The target is the bacterial enamine deaminase RidA.

Target sequence: MELQERQIVSSGSPYEPVIGFARAVRLGNMIAVSGTAPLGPDGKTVAPGDAAAQTRRCLEIMQAALNQLGADLSTVIRTRIFLVHAEDWEQVGRVHGEFFGAVRPASTMVQVARLLDPQWLVEIEADALLPTGAP

Starting minibinder: EEKFKVLMFEIQGDTLKVYVRDPSGEEHVVTLKIPGLSDPNPPRYRIEEVERRGDNIVVKLRRR

Structure prediction before any mutation:
């Protein structure tokens, strides 16, 4: 397998080349989506204080990145959800269910001590696997 | 004759960056603007050709 099959999606953040990460990476039929924070097009946090709205934004960003790599939400096999407040689990979980109710990926939801921005109530990462033979 | 090697594609909005290594081992980035890359069902491409033309590196794409 040649390296020319490696594809990344960049968010445009100047930190991606400095720290060495991408929004998402595809190699062959595997896709990894980086921890995704609830950022608007202006780079500012959407909906401070609203974990459900922030979750929706994270999942929309992830869906767009998957689409740019020739995949979609139906290819997601794993999500990991990092919460600042464990009590947000139900409202976050219900939004996750809106996107993944038919897909039903393996999922982890845990509370962390904090996320990198104090306005982020949630951060989400995912793994996807395209069917064998997908272009 | 020796060929360029494509190392990676980077997608950012409608911009496609193609990372290549020339026959001498030097790495280059070719930046292309491709309308529709940021769309929900974006066009997909494969590399048809990478070559040096004068002082420039030219990447030709074929739509899949």
């Amino acid at each position: 397998m040649e390296l020319q099959e490696r594809q990344i999606v960049s968010s445009g953040s100047p930190y991606e080349p400095v720290i060495g990460f991408a929004r998402a990476v595809r190699l062959g039929n595997m896709i990894a989506v980086s921890g995704t924070a609830p950022l608007g097009p202006d780079g500012k946090t959407v909906a401070p204080g609203d974990a459900a709205a922030q979750t929706r934004r994270c999942l929309e960003i992830m869906q767009a990145a998957l689409n740019q790599l020739g995949a979609d939400l139906s290819t997601v096999i794993r999500t990991r959800i990092f919460l600042v407040h464990a009590e947000d689990w139900e409202q976050v979980g219900r939004v996750h269910g809106e996107f993944f109710g038919a897909v039903r990926p393996a999922s982890t939801m845990v509370q962390v001590a904090r996320l990198l921005d104090p306005q982020w109530l949630v951060e989400i990462e995912a793994d996807a696997l395209l069917p064998t033979g997908a272009p | 004759e020796e060929k360029f090697k494509v190392l990676m594609f980077e997608i950012q909005g409608d911009t496609l960056k193609v990372y290549v290594r020339d026959p001498s081992g030097e790495e280059h980035v070719v930046t292309l603007k491709i309308p529709g890359l940021s769309d929900p069902n974006p066009p997909r491409y494969r590399i048809e050709e990478v070559e040096r033309r004068g002082d420039n590196i030219v990447v030709k794409l074929r739509r899949r």

All structures and binding outcomes here are computed predictions, not measurements.

## Mutant 1: Ile11Arg

The starting design is the current lead. Its Ile11, in the first strand, forms backbone hydrogen bonds with target Ile8 and Ser10 and rests against target Gln68. The Ile11Arg change is predicted to hurt. No reliable bound structure emerges, perhaps because a long, charged side chain suits this spot poorly.

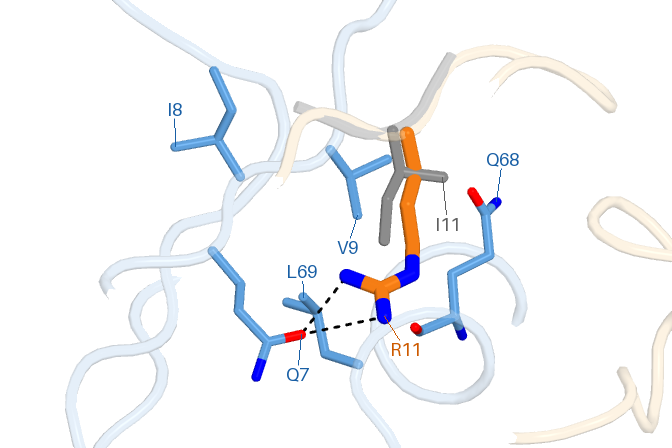
Ile11Arg near target Ile8, Val9 and Gln68, with the old side chain gray, the new one orange and target residues blue. These views use one predicted model apiece and draw its polar contacts as dashes; some don't hold up in repeat predictions, and the text doesn't count them.

## Mutant 2: Pro40Asp

The binder's loop residue Pro40 hydrogen-bonds through its backbone to target Asn67. With Pro40Asp, the modelled complex seems more loosely bound. The binder's placement becomes uncertain; proline's rigid ring may have been holding the loop in shape.

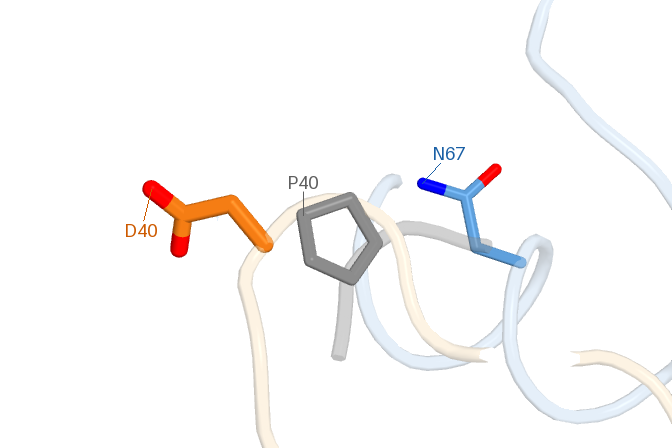
Pro40Asp beside target Asn67.

## Mutant 3: Leu7Ile

Leu7, in the binder's first strand, only grazes target Arg6. Predicted binding after Leu7Ile is about the same. Isoleucine, similarly sized and hydrophobic, keeps that faint contact, and binder Phe9 now meets target Glu5. The lead stands.

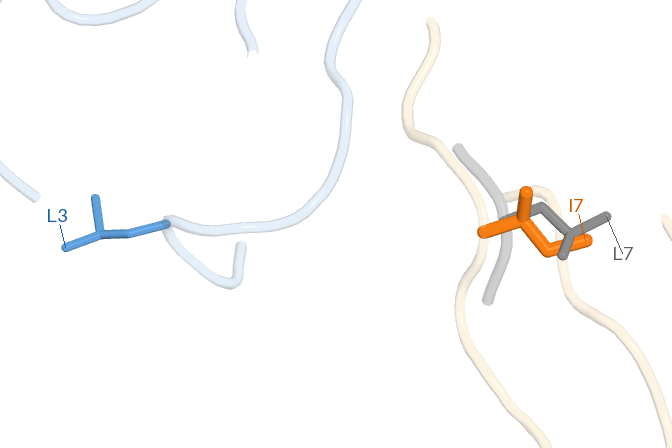
Leu7Ile near target Leu3.

## Mutant 4: Leu37Phe

Leu37, in a binder loop, brushes target Gln68. The Leu37Phe change seems to do little in the model and is not kept. Phe37 gains a hydrogen bond to target Gln68, but through its backbone, so the ring itself probably adds little.

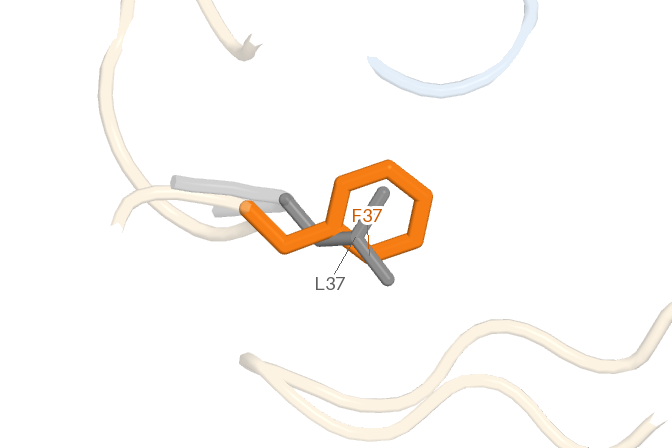
Leu37Phe, with no target residue close enough to draw.

## Mutant 5: Arg44Asn

The binder's loop residue Arg44 lies near target Arg26, pairing two positive charges. With Arg44Asn, the predicted complex seems about as tightly bound, and the lead stands. Asparagine only skims target Gln7, Arg26, Gln68 to Gly70 and Pro135. Binder Arg64 also approaches target Arg26, possibly offsetting any relief from repulsion.

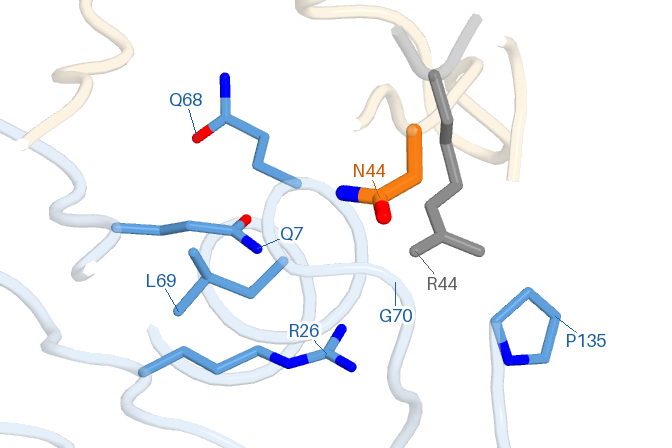
Arg44Asn among target Gln7, Arg26, Leu69 and Pro135.

## Mutant 6: Met8Arg, Gln12Ser, Arg44Asn

In the binder's first strand, Met8 lies against target Arg6 and Ile8, and Gln12 against target Ser10 and Gly12. Binder Arg44 neighbors target Arg26. Predicted binding after these edits is much weaker, with no dependable pose. Arg44Asn was neutral alone, so suspicion falls on the strand edits, which put a positive charge near target Arg6 and shorten a contacting side chain.

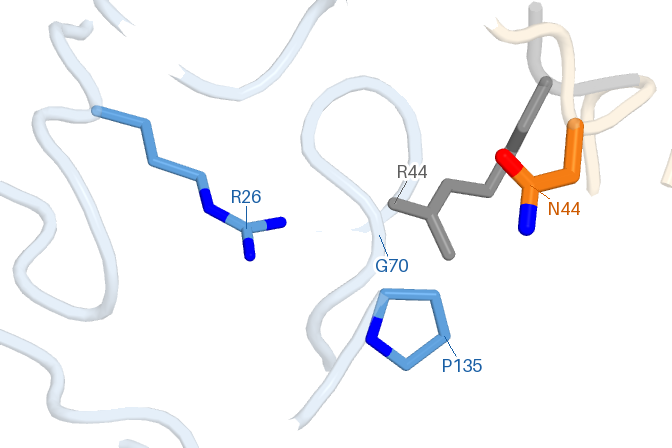
Arg44Asn near target Arg26, Gly70 and Pro135.

## Mutant 7: Ile11Leu

Binder Ile11 pairs with target Ile8 and Ser10 and touches target Gln68. The Ile11Leu change is predicted to make little difference and is not kept. The backbone bonds survive, though the Gln68 contact goes, suggesting that hydrophobic bulk matters more than that particular contact.

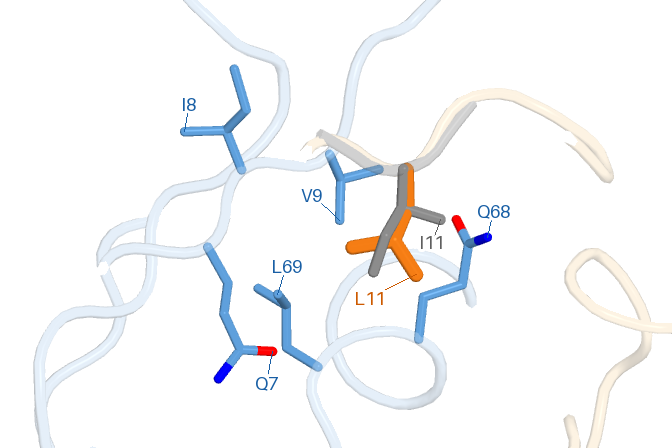
Ile11Leu near target Ile8, Val9 and Gln68.

## Mutant 8: Glu10Ala, Arg44Lys, Arg64Gln

Binder Glu10 touches target Ile8 and hydrogen-bonds to target Ser10. Binder Arg44 sits near target Arg26, and the terminal Arg64 grazes target Pro135. With these edits, the modelled complex seems far more loosely bound, and its arrangement is unresolved. Alanine cannot form a side-chain hydrogen bond and lysine retains the positive charge, but no single edit can be blamed.

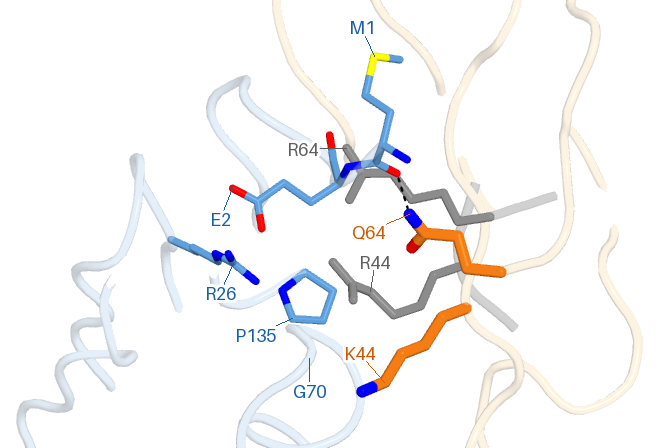
Arg44Lys and Arg64Gln near target Glu2, Arg26 and Pro135.

## Mutant 9: Pro40Ala

Binder Pro40 makes the loop's backbone bond to target Asn67. Predicted binding after Pro40Ala is weaker, and the model settles on no clear pose. Since neutral alanine and charged aspartate both lose ground, the missing ring is a likelier cause than charge.

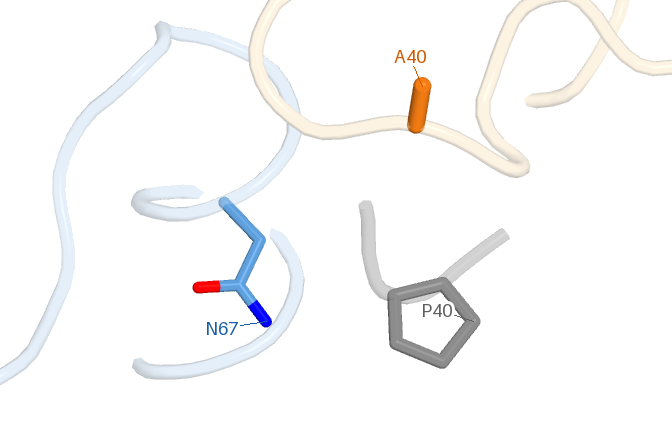
Pro40Ala, laid onto the earlier design's pose, beside target Asn67.

## Mutant 10: Ile11Val

Binder Ile11 sits by target Ile8, Ser10 and Gln68. The Ile11Val change is predicted to hurt badly, leaving no trustworthy pose. Valine favors strands but is a carbon smaller than isoleucine or leucine, so it may underfill the space.

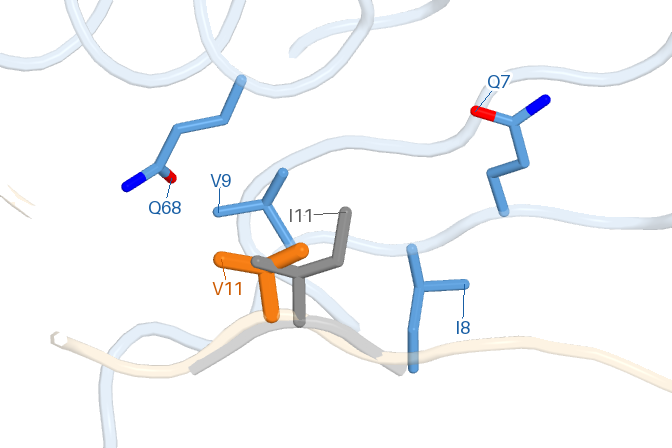
Ile11Val near target Ile8, Val9 and Gln68.

## Mutant 11: Val6His, Ile11Asp, Leu37Met

Binder Val6 has no steady target contact, Ile11 pairs with the target strand, and Leu37 brushes target Gln68. With these edits, the computed complex seems far more loosely bound, and the binder cannot be placed reliably. A small, charged residue at position 11 is a plausible cause, though it is not tested alone.

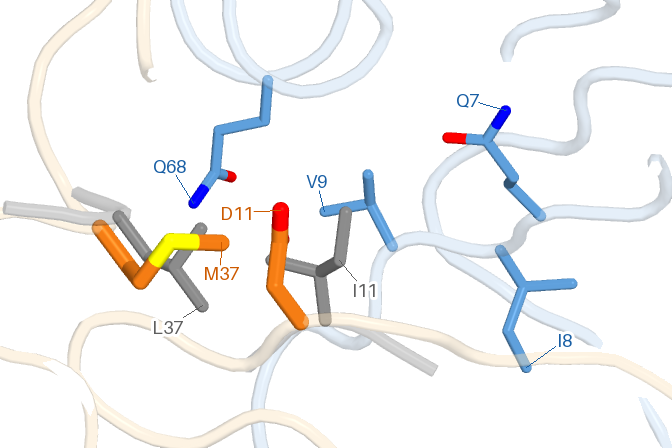
Ile11Asp and Leu37Met, laid onto the earlier design's pose, near target Ile8 and Gln68.

## Mutant 12: Arg44Tyr

Binder Arg44 holds its positive charge near target Arg26. Predicted binding after Arg44Tyr is stronger, and this mutant becomes the current lead. Tyrosine hydrogen-bonds to target Gln7 and Arg26 and nestles against target Leu69, Gly70 and Pro135. Binder Pro42 also reaches target Gln68, and binder Arg46 forms a salt bridge with target Glu5, despite nearing target Arg26. Asparagine removed the charge without benefit, so the gain probably comes from a large ring that fills the site and carries a hydrogen-bonding hydroxyl.

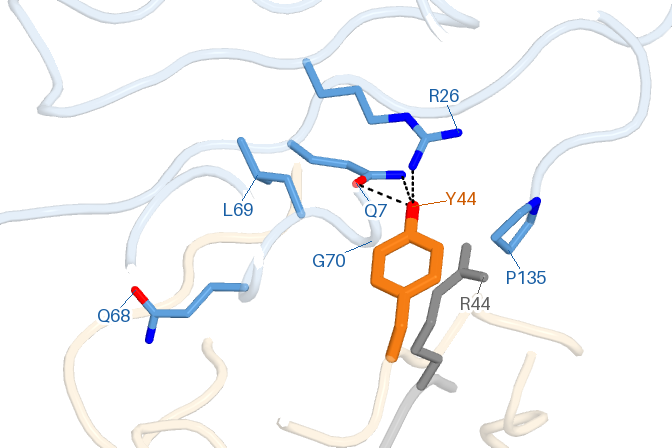
Arg44Tyr among target Gln7, Arg26, Leu69, Gly70 and Pro135.

## Mutant 13: Glu1Arg

Glu1, at the binder's N-terminus, makes no lasting target contact. The Glu1Arg change seems to hurt greatly in the model. Arginine makes none either, yet the salt bridge from binder Arg46 to target Glu5 disappears. The contacts do not show why.

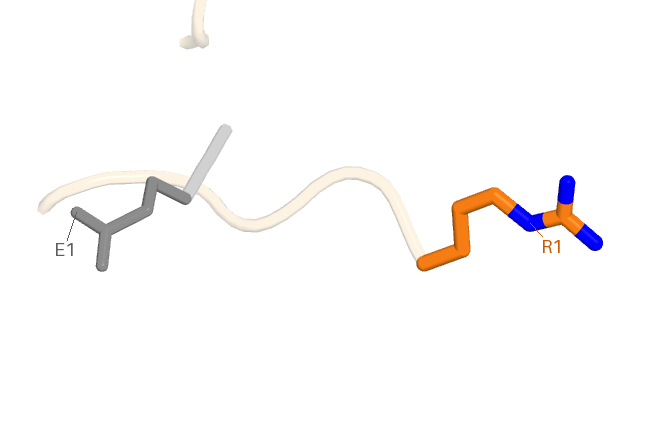
Glu1Arg, with the old binder laid onto the new pose and no target residue close enough to draw.

## Mutant 14: Phe9Val

Binder Phe9 forms backbone hydrogen bonds with target Arg6 and Ile8 and leans on target Glu5 and Gln7. With Phe9Val, the predicted complex seems more tightly bound, and the edit joins the lead. The contacts are unchanged and do not explain the gain; valine's preference for strands may steady the pairing.

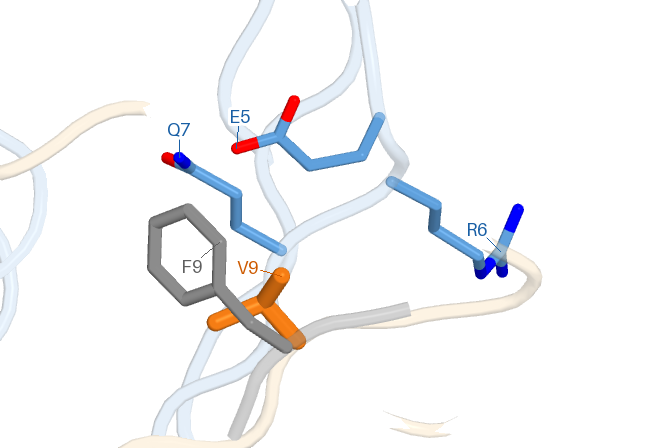
Phe9Val beside target Glu5, Arg6 and Gln7.

## Mutant 15: Glu1Arg, Phe4Leu, Met8Leu

Binder Glu1 and Phe4 have no steady target contacts, while Met8 lies against target Arg6 and Ile8. Predicted binding after these edits is stronger, and all three enter the lead. Binder Leu8 keeps the same partners and, being less flexible than methionine, may fit them better, but the credit cannot be assigned. Glu1Arg was harmful alone on an earlier lead, so its effect may depend on context.

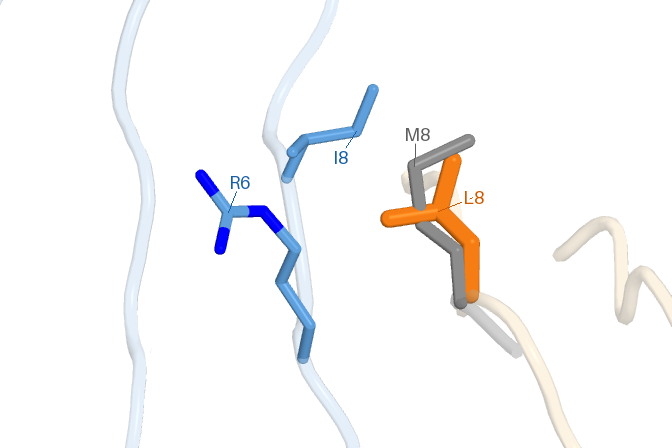
Met8Leu beside target Arg6 and Ile8.

## Mutant 16: Arg62Lys

Arg62, in the binder's last strand, has no persistent target contact. The Arg62Lys change is predicted to do essentially nothing and is not kept. Lysine preserves the charge and likewise stays out of the interface.

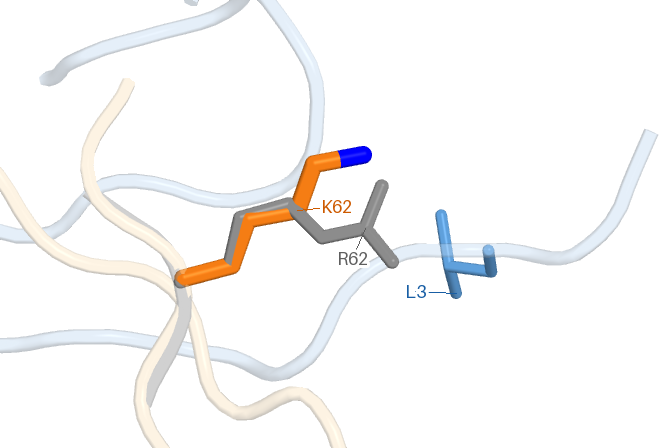
Arg62Lys near target Leu3.

## Mutant 17: Arg46Met, Ile47Met, Glu48Pro

In the binder's fourth strand, Arg46 touches target Gln4 and forms a salt bridge with target Glu5, close to target Arg26. Ile47 bonds through its backbone to that same glutamate, and Glu48 has no steady contact. With these edits, the modelled complex seems far more loosely bound.

The binder shifts: Met46 makes a backbone bond to target Gln7, Met47 meets target Pro135, and Tyr44 loses its hydrogen bonds to target Gln7 and Arg26. New salt bridges from binder Lys5 and Arg21 to target Glu2 apparently do not compensate. Losing Arg46's charge and putting proline in a strand could both contribute.

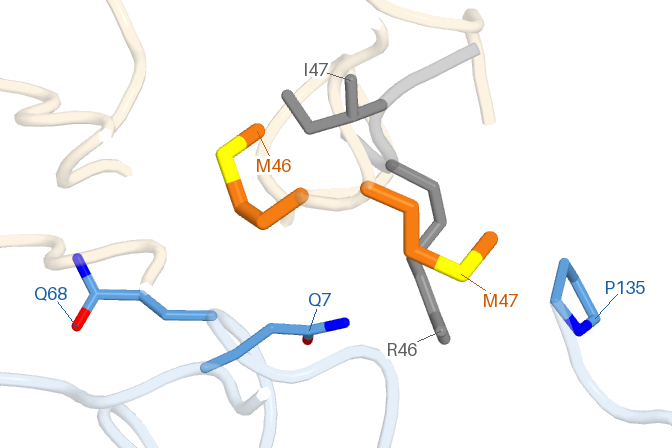
Arg46Met and Ile47Met, with the old binder laid onto the new pose, near target Gln7, Gln68 and Pro135.

## Mutant 18: Ile11Val

In the current lead, Ile11 still pairs with target Ile8 and Ser10 and touches target Gln68. Predicted binding after Ile11Val is weaker. Valine keeps those contacts this time, but binder Val6 loses touch with target Glu5, and binder Tyr45 loses its backbone bond to target Gln7. The smaller side chain may seat the binder less securely.

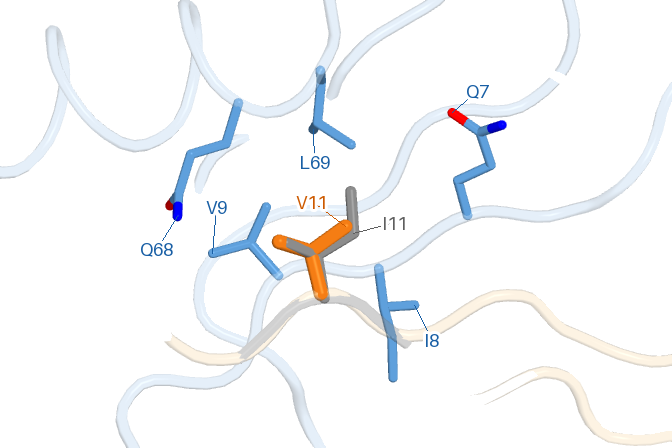
Ile11Val near target Ile8, Gln68 and Leu69.

## Final design and design preferences

Mutant 15 is the best overall, carrying Glu1Arg, Phe4Leu, Met8Leu, Phe9Val and Arg44Tyr. It is predicted to bind far better than the start, with a confidently modelled interface.

Final sequence: REKLKVLLVEIQGDTLKVYVRDPSGEEHVVTLKIPGLSDPNPPYYRIEEVERRGDNIVVKLRRR

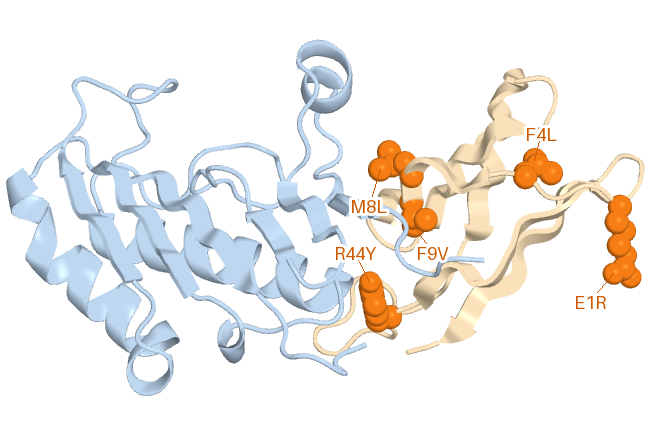
The final complex, with the target pale blue, the binder pale orange and side chains that differ from the start as orange spheres.

The predictions favor a binder strand, residues 8 to 12, running along target Arg6 to Ser10, with backbone bonds from positions 9 and 11. Position 9 does better with valine than phenylalanine, while position 11 prefers the hydrophobic bulk of isoleucine or leucine. Hydrophobic Leu8 and polar Glu10 and Gln12 complete the strand, though edits there were tested only in groups.

In the binder's loop, the predictions favor Pro40 by target Asn67, and Tyr44 reaching target Gln7, Arg26, Leu69 and Pro135. Binder residues 45 to 47 add backbone bonds to target Gln7 and Glu5, along with Arg46's salt bridge. The models argue against shrinking or charging position 11, replacing Pro40, or disrupting positions 46 to 48 together.